Shaping a Minibinder for the ThsB TIR-like Protein

A lone tryptophan sits in this binding site, among tyrosines, aliphatic side chains and several arginines. The target is the TIR-like domain-containing protein ThsB, from the bacterial Thoeris antiphage system.

Target sequence: MGKIRHKVFISYHHEDQEEVDQFIKTFDDERDVFIRRGLGLSMEDDIVKSDDTDYVMRRIRELYLKDSTVTIVLLGKCTWARKYVDWEIQSSLRQGETVTPNGLLGIKLPSYNNNGYPNRLNLNLLNEGESDCYARVKEYPSRKDSLSNWIDDAFDARTNRKSLINNPRDRFKNNRSC

The binder has 78 residues and meets the target mainly through two helices.

Starting sequence: MSKKKNKNGKTKKEQNIEYLKELFRFLKKIPIAINKLKKQVITGTTKKSKEEIIEDFEFLFFVYEFTIEEIKETIKKL

Modelled complex:
Amino acid sequence: MGKIRHKVFISYHHEDQEEVDQFIKTFDDERDVFIRRGLGLSMEDDIVKSDDTDYVMRRIRELYLKDSTVTIVLLGKCTWARKYVDWEIQSSLRQGETVTPNGLLGIKLPSYNNNGYPNRLNLNLLNEGESDCYARVKEYPSRKDSLSNWIDDAFDARTNRKSLINNPRDRFKNNRSC
Amino acid sequence: MSKKKNKNGKTKKEQNIEYLKELFRFLKKIPIAINKLKKQVITGTTKKSKEEIIEDFEFLFFVYEFTIEEIKETIKKL
């Protein structure tokens, strides 16, 4: 079986930038390309010229995630409090007839201090009496092959566990106090 | 400050300038998408529910705000 290449969107709090840079430097390779949150690489003219607004909205959502298939939330001290992290998770978990959600994986940064996870990530972790959940949270990886396996599992979840997604419309309107 | 180049022979400053150009390009296109949704609402040509329409506008506003913030942060890195 051949290796599947993954384009991985990184959601994080800007105050954790140094640890995030170190994570990417350590683990980025030809197999798993890590992409910082935000702007897509190119917004093509066909998007702006189209009268099909469903197409336009779908493409803008895809470009925001830079055509990634897995989202990693890098968990620092205050990541749970950030509205853009909440919205990035919400965008990652959107599904529809023509929309496959991103896999979702949380990874604790070395500075993580048990302040908790983003609420939307918690909604997709194992809860009372449940046998499975959509996302996983892992400690900071000591080896690349561990991370690769976690990314593969998150990628597989997009088809194998997507019925377990919990992605309510209500979201953070403001950052919370941390 | 190190003038380290990445695999493509670009310094960190050059990478940030390229990202900044992309952010401005994206910023210019978001209002066009907003206007298209506005026209659908005004002309009544959408089949989406009011809740779905509001969600689409909220997402476009979020992306616009996010892009502005990324521009500010990227300028700080130049």

Every structure here, and every verdict on whether binding rises, falls or holds, is computed rather than measured. Each variant carries substitutions in the parent, the best binder so far.

1. Problem: How does E52K/F62I compare with the parent in affinity? Solution: It is predicted to fall short. The parent's Phe62, on helix 2, rests against the target's Tyr64, Tyr84 and Trp87, while its Glu52 has no steady partner. Isoleucine may fit that aromatic cluster poorly, but the variant cannot be placed reliably on the target, and the charge reversal could also matter. The parent stays.

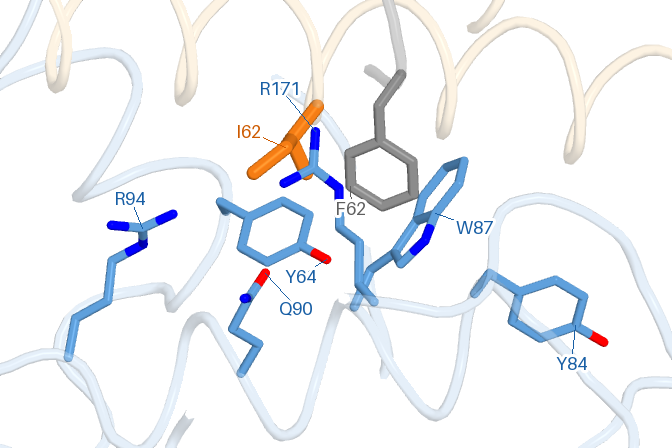
F62I is shown near the target's Tyr64, Tyr84 and Trp87, with the old side chain gray, the new one orange and target residues blue. In every panel, a dashed line is a polar contact in that particular model; only those that persist from model to model count as bonds in the text.

2. Problem: Weaker or stronger, the binder with K4Y/L23F? Solution: Neither, by prediction. Binder loop position 4 makes no lasting contact as lysine or tyrosine. On helix 1, Phe23 reaches the target's Gly38 where leucine has no partner, but binder Ile32 loses the target's Val48. Gain and loss may cancel, and neither substitution is kept.

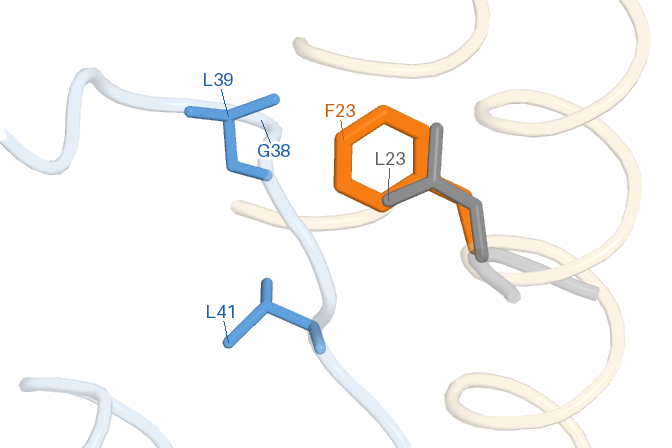
L23F is shown with the target's Gly38, Leu39 and Leu41.

3. Problem: Does Y19D/L60F retain, exceed or fall short of the parent's binding? Solution: Its predicted binding falls short, so the parent stands. Binder Leu60 nestles against the target's Met57 and Ile60, while binder Tyr19 only grazes the target loop from Arg37 to Leu39. No dependable arrangement emerges for the variant. Phenylalanine may crowd the aliphatic patch, or aspartate may suit the loop poorly.

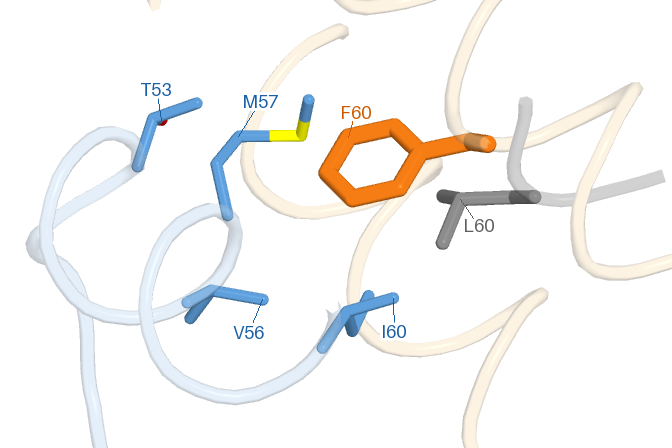
L60F is shown with the target's Val56, Met57 and Ile60.

4. Problem: How does K36R/E65Q measure up to the parent? Solution: It trails in computed affinity and is dropped. The parent's Lys36 hydrogen-bonds to the target backbone at Val48 and Ser50. Its Glu65 forms a salt bridge with target Lys83 and a hydrogen bond with target Tyr84. Arginine changes the donor geometry and glutamine removes the charge. Either could hurt, though the variant's placement is uncertain.

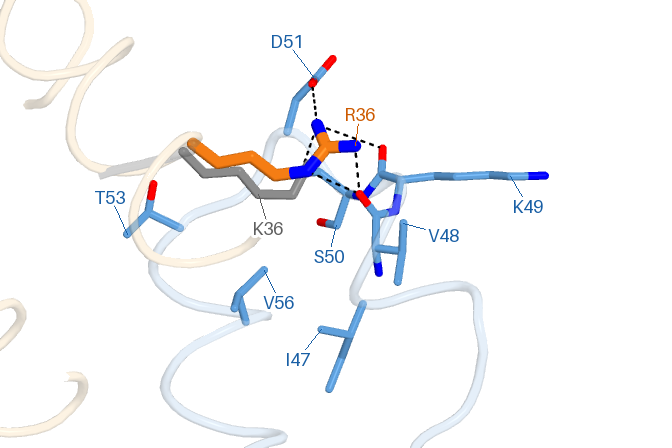
K36R is shown with the target's Val48, Ser50 and Thr53.

5. Problem: Is the binder weaker or stronger with E22K/F62D? Solution: Weaker, as modelled, and the parent remains. Binder Glu22 merely brushes the target's Leu41 and Ser42, so suspicion falls on losing Phe62. Aspartate offers the target's aromatic rings little surface and is costly to bury. This remains an inference, since two residues change and the variant has no clear bound position.

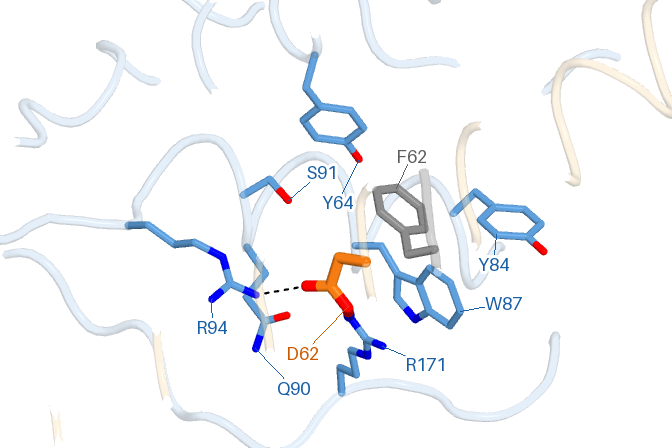
F62D is shown with the target's Tyr64, Tyr84 and Trp87.

6. Problem: Does K48M/E65W keep, surpass or fall below the parent's affinity? Solution: It is expected to fall below, and is set aside. The parent's loop residue Lys48 pairs with target Asp54, and its Glu65 with target Lys83. Neutral replacements cannot form these salt bridges, which plausibly explains the loss, although their own contacts are unresolved.

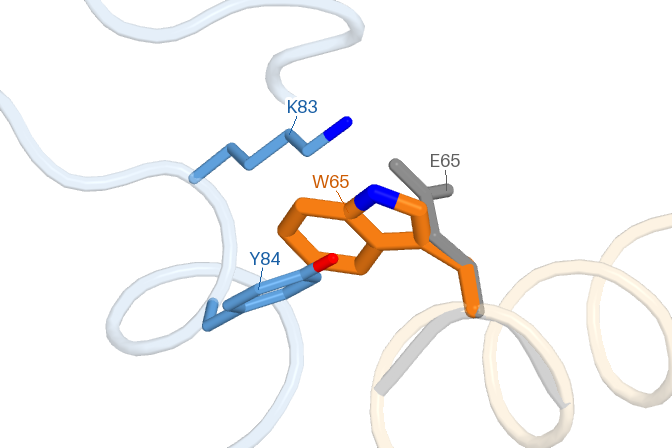
E65W, laid onto the parent's pose, is shown with the target's Lys83 and Tyr84.

7. Problem: Where does D56L/F62M stand relative to the parent? Solution: Behind it in predicted affinity, so nothing carries forward. Leucine cannot reproduce the salt bridge from binder Asp56 to target Arg61, and flexible methionine lacks the flat ring that binder Phe62 offers the aromatic cluster. The variant finds no convincing fit. Hydrophobicity alone may be insufficient at position 62, though that substitution is not isolated.

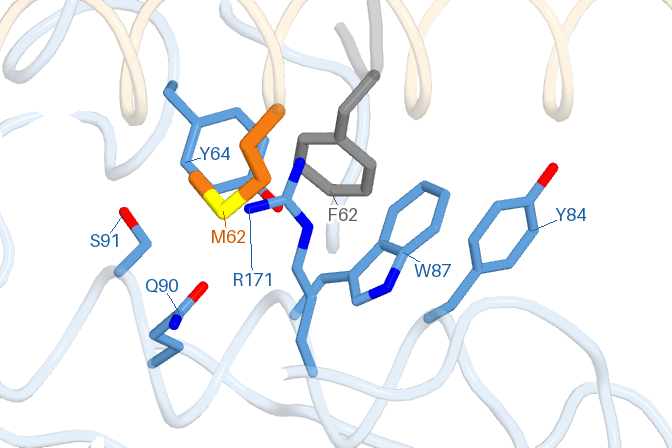
F62M is shown with the target's Tyr64, Tyr84 and Trp87.

8. Problem: Weaker or stronger, the binder carrying E22T/E65I? Solution: Weaker by computation, leaving the parent in place. The new contacts cannot be assigned with confidence. Because binder Glu22 hardly meets the target, the likelier cost is at position 65, where isoleucine cannot make glutamate's polar bonds to the target's Lys83 and Tyr84.

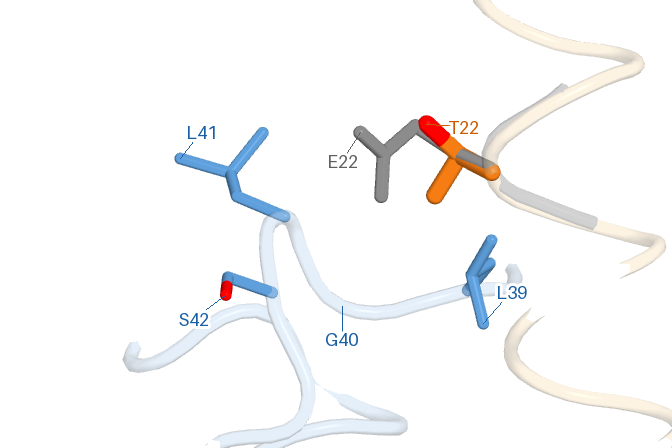
E22T, laid onto the parent's pose, is shown with the target's Leu41 and Ser42.

9. Problem: Does K29I/A33G retain, exceed or fall short of the parent's binding? Solution: It is predicted to exceed it, and becomes the parent. On helix 1, Lys29 touches the target's Met43 and Val48 and hydrogen-bonds to the Met43 backbone. Ile29 gives up that bond and lies against target Met43 and Ile60, a greasy surface that probably prefers a branched hydrocarbon. Binder Ala33 skims target Val56 and Ile60, whereas glycine makes no steady contact. It may let the helix settle closer, since binder Lys36 now meets target Thr53 and Val56, but the credit cannot be divided.

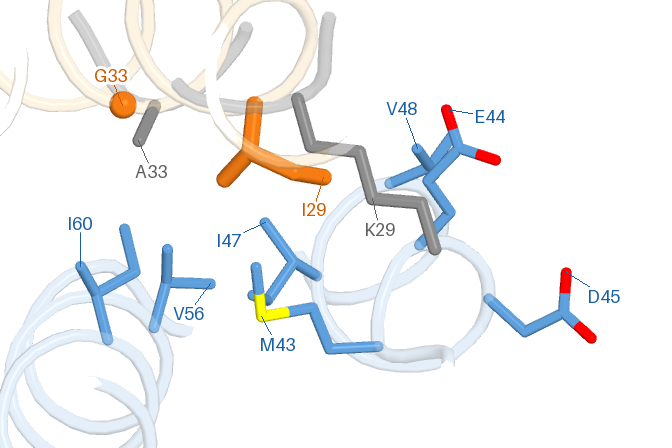
K29I/A33G is shown with the target's Met43, Val48, Val56 and Ile60.

10. Problem: How does F66R/T74V compare with this parent? Solution: It outperforms it in modelled affinity, and both substitutions are kept. Binder Phe66 contacts the target's Arg37, Tyr64 and Tyr84. Arg66 leaves Arg37, keeps the tyrosines and adds a salt bridge to target Glu88. Arginine can lie along aromatic rings while pairing with an acid, which probably helps here. Binder position 74 has no stable contact before or after, though an indirect effect is possible.

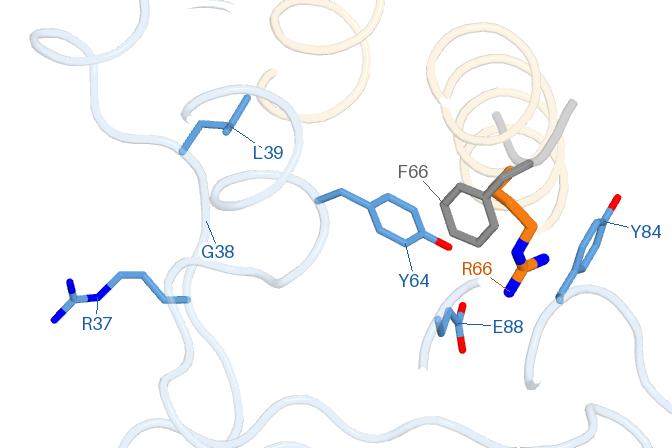
F66R is shown with the target's Arg37, Tyr64, Tyr84 and Glu88.

11. Problem: Does L37F/E55R make the binder weaker or stronger? Solution: Far weaker, by prediction, and it is discarded. The parent's Leu37 sits against target Thr53 and Met57, and its Glu55 pairs with target Arg169. With no trustworthy placement for the variant, we can only infer that arginine brings like charges together, that phenylalanine is too bulky, or both.

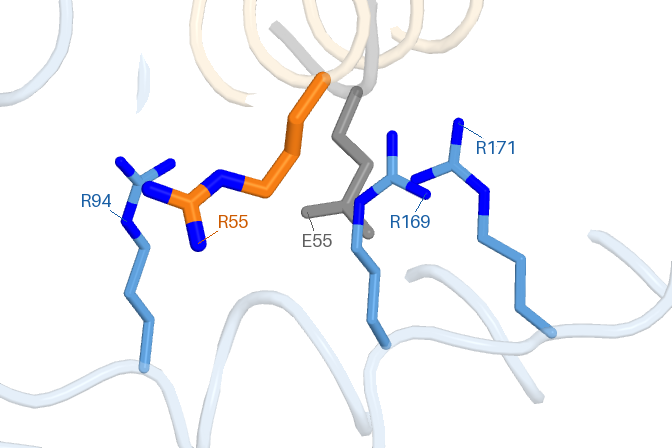
E55R is shown with the target's Arg94, Arg169 and Arg171.

12. Problem: Does L37P/F59L match, beat or trail the parent? Solution: It trails by a wide margin in computed binding, so the parent holds. Binder Leu37 meets target Thr53 and Met57, and binder Phe59 leans on target Arg61. Where their replacements sit is unclear. Proline probably distorts helix 1, and leucine lacks a ring to lay against the arginine.

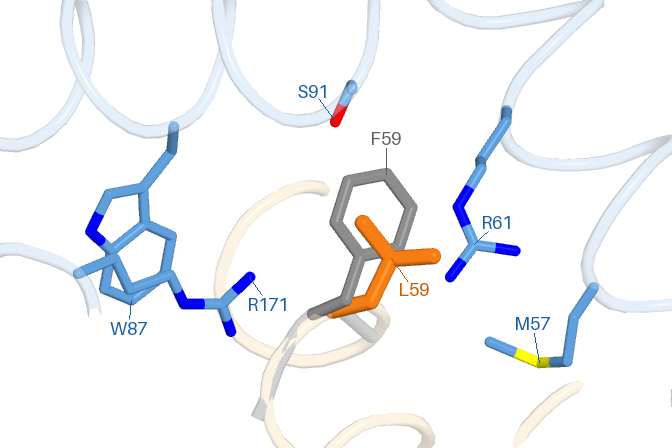
F59L is shown with the target's Met57, Arg61 and Trp87.

13. Problem: How does Y19W/E22F fare against the parent? Solution: It comes out ahead in predicted affinity and takes over as parent. Binder Tyr19 only skirts target Lys66, and binder Glu22 scarcely reaches target Gly38 and Leu39. Now Trp19 lies against the target's Arg37, Leu41 and Lys66, and Phe22 against its Leu41 and Met43. Together the large rings appear to cover underused surface. Binder Arg25 also gains a hydrogen bond to the target's Met43 backbone, and binder Glu70 a salt bridge to target Lys66.

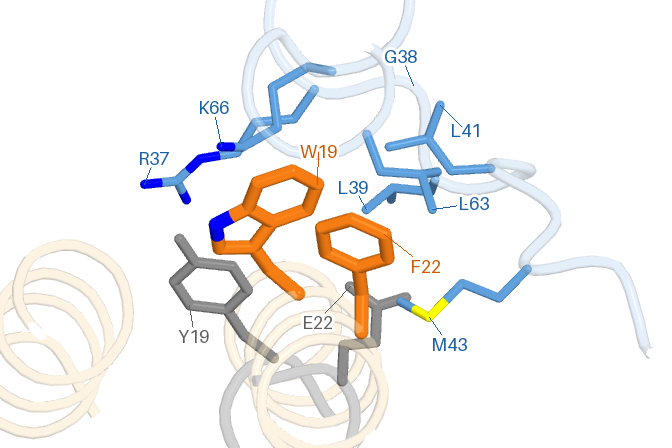
Y19W/E22F is shown with the target's Arg37, Leu41, Met43 and Lys66.

14. Problem: Weaker or stronger, the binder with R25K/D56Y? Solution: Neither, as modelled, so the parent is retained. Lys25 loses arginine's hold on target Met43. Tyr56 gives up aspartate's contacts with target Met57 and Arg61, and just grazes target Arg94. Fresh packing of binder Glu55 on target Arg169 and binder Phe59 on target Ser91 may compensate, or the lost bonds may be worth little.

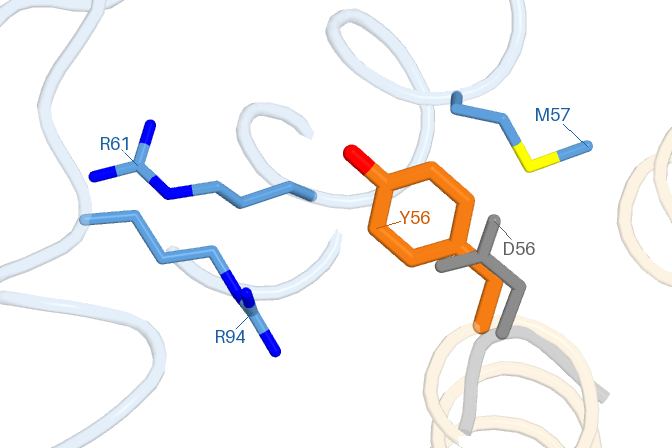
D56Y is shown with the target's Met57, Arg61 and Arg94.

15. Problem: Does G33L/R66Y retain, exceed or fall short of the parent's binding? Solution: It is predicted to fall far short, and is not adopted. Binder Gly33 lies close to target Val56 and Ile60, where leucine may not fit. Tyrosine cannot replace the salt bridge from binder Arg66 to target Glu88. The variant's position is too uncertain to separate these explanations.

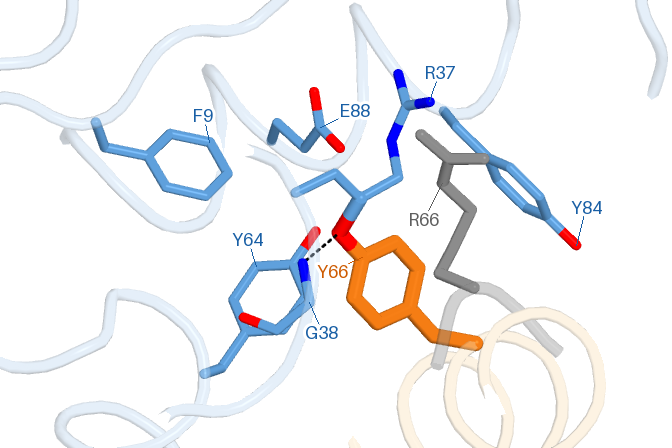
R66Y is shown with the target's Tyr64, Tyr84 and Glu88.

The best design overall is variant 13, which carries Y19W/E22F/K29I/A33G/F66R/T74V. Its interface is confidently modelled, and it is predicted to bind far better than the starting design.

Final sequence: MSKKKNKNGKTKKEQNIEWLKFLFRFLKIIPIGINKLKKQVITGTTKKSKEEIIEDFEFLFFVYERTIEEIKEVIKKL

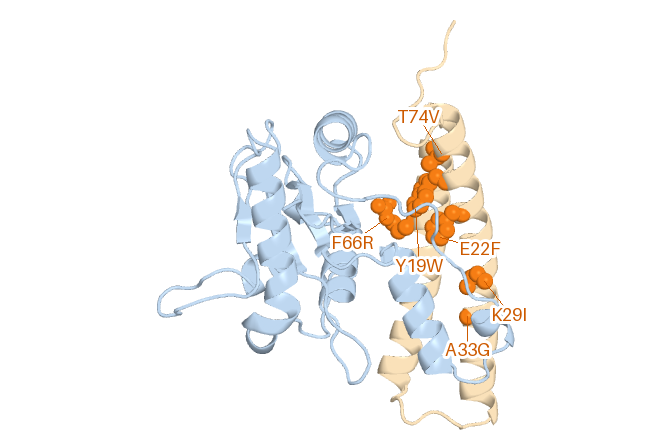
The final complex shows the target in pale blue and the binder in pale orange, with side chains that differ from the start as orange spheres.

What, then, does this target want? On binder helix 1, the predictions favor large aromatics at 19 and 22 against the target loop around Leu41, isoleucine at 29 against target Met43 and Ile60, and a tiny residue at 33. Binder Lys36 and Leu37 appear worth keeping. On helix 2, they favor Phe62 in the target's aromatic cluster, Arg66 reaching target Glu88, Phe59 and Leu60 for packing, and an acid at 55 facing target Arg169. Binder position 56 seems able to do without its salt bridge.

The predictions disfavor bulk at binder positions 33, 37 and 60, proline within helix 1, positive charge at 55, and losing the ring at 62. Variants replacing binder Glu65 also fare worse, although it has no steady contact in the final design. Because all the substitutions come in pairs, each preference for a single position remains an inference.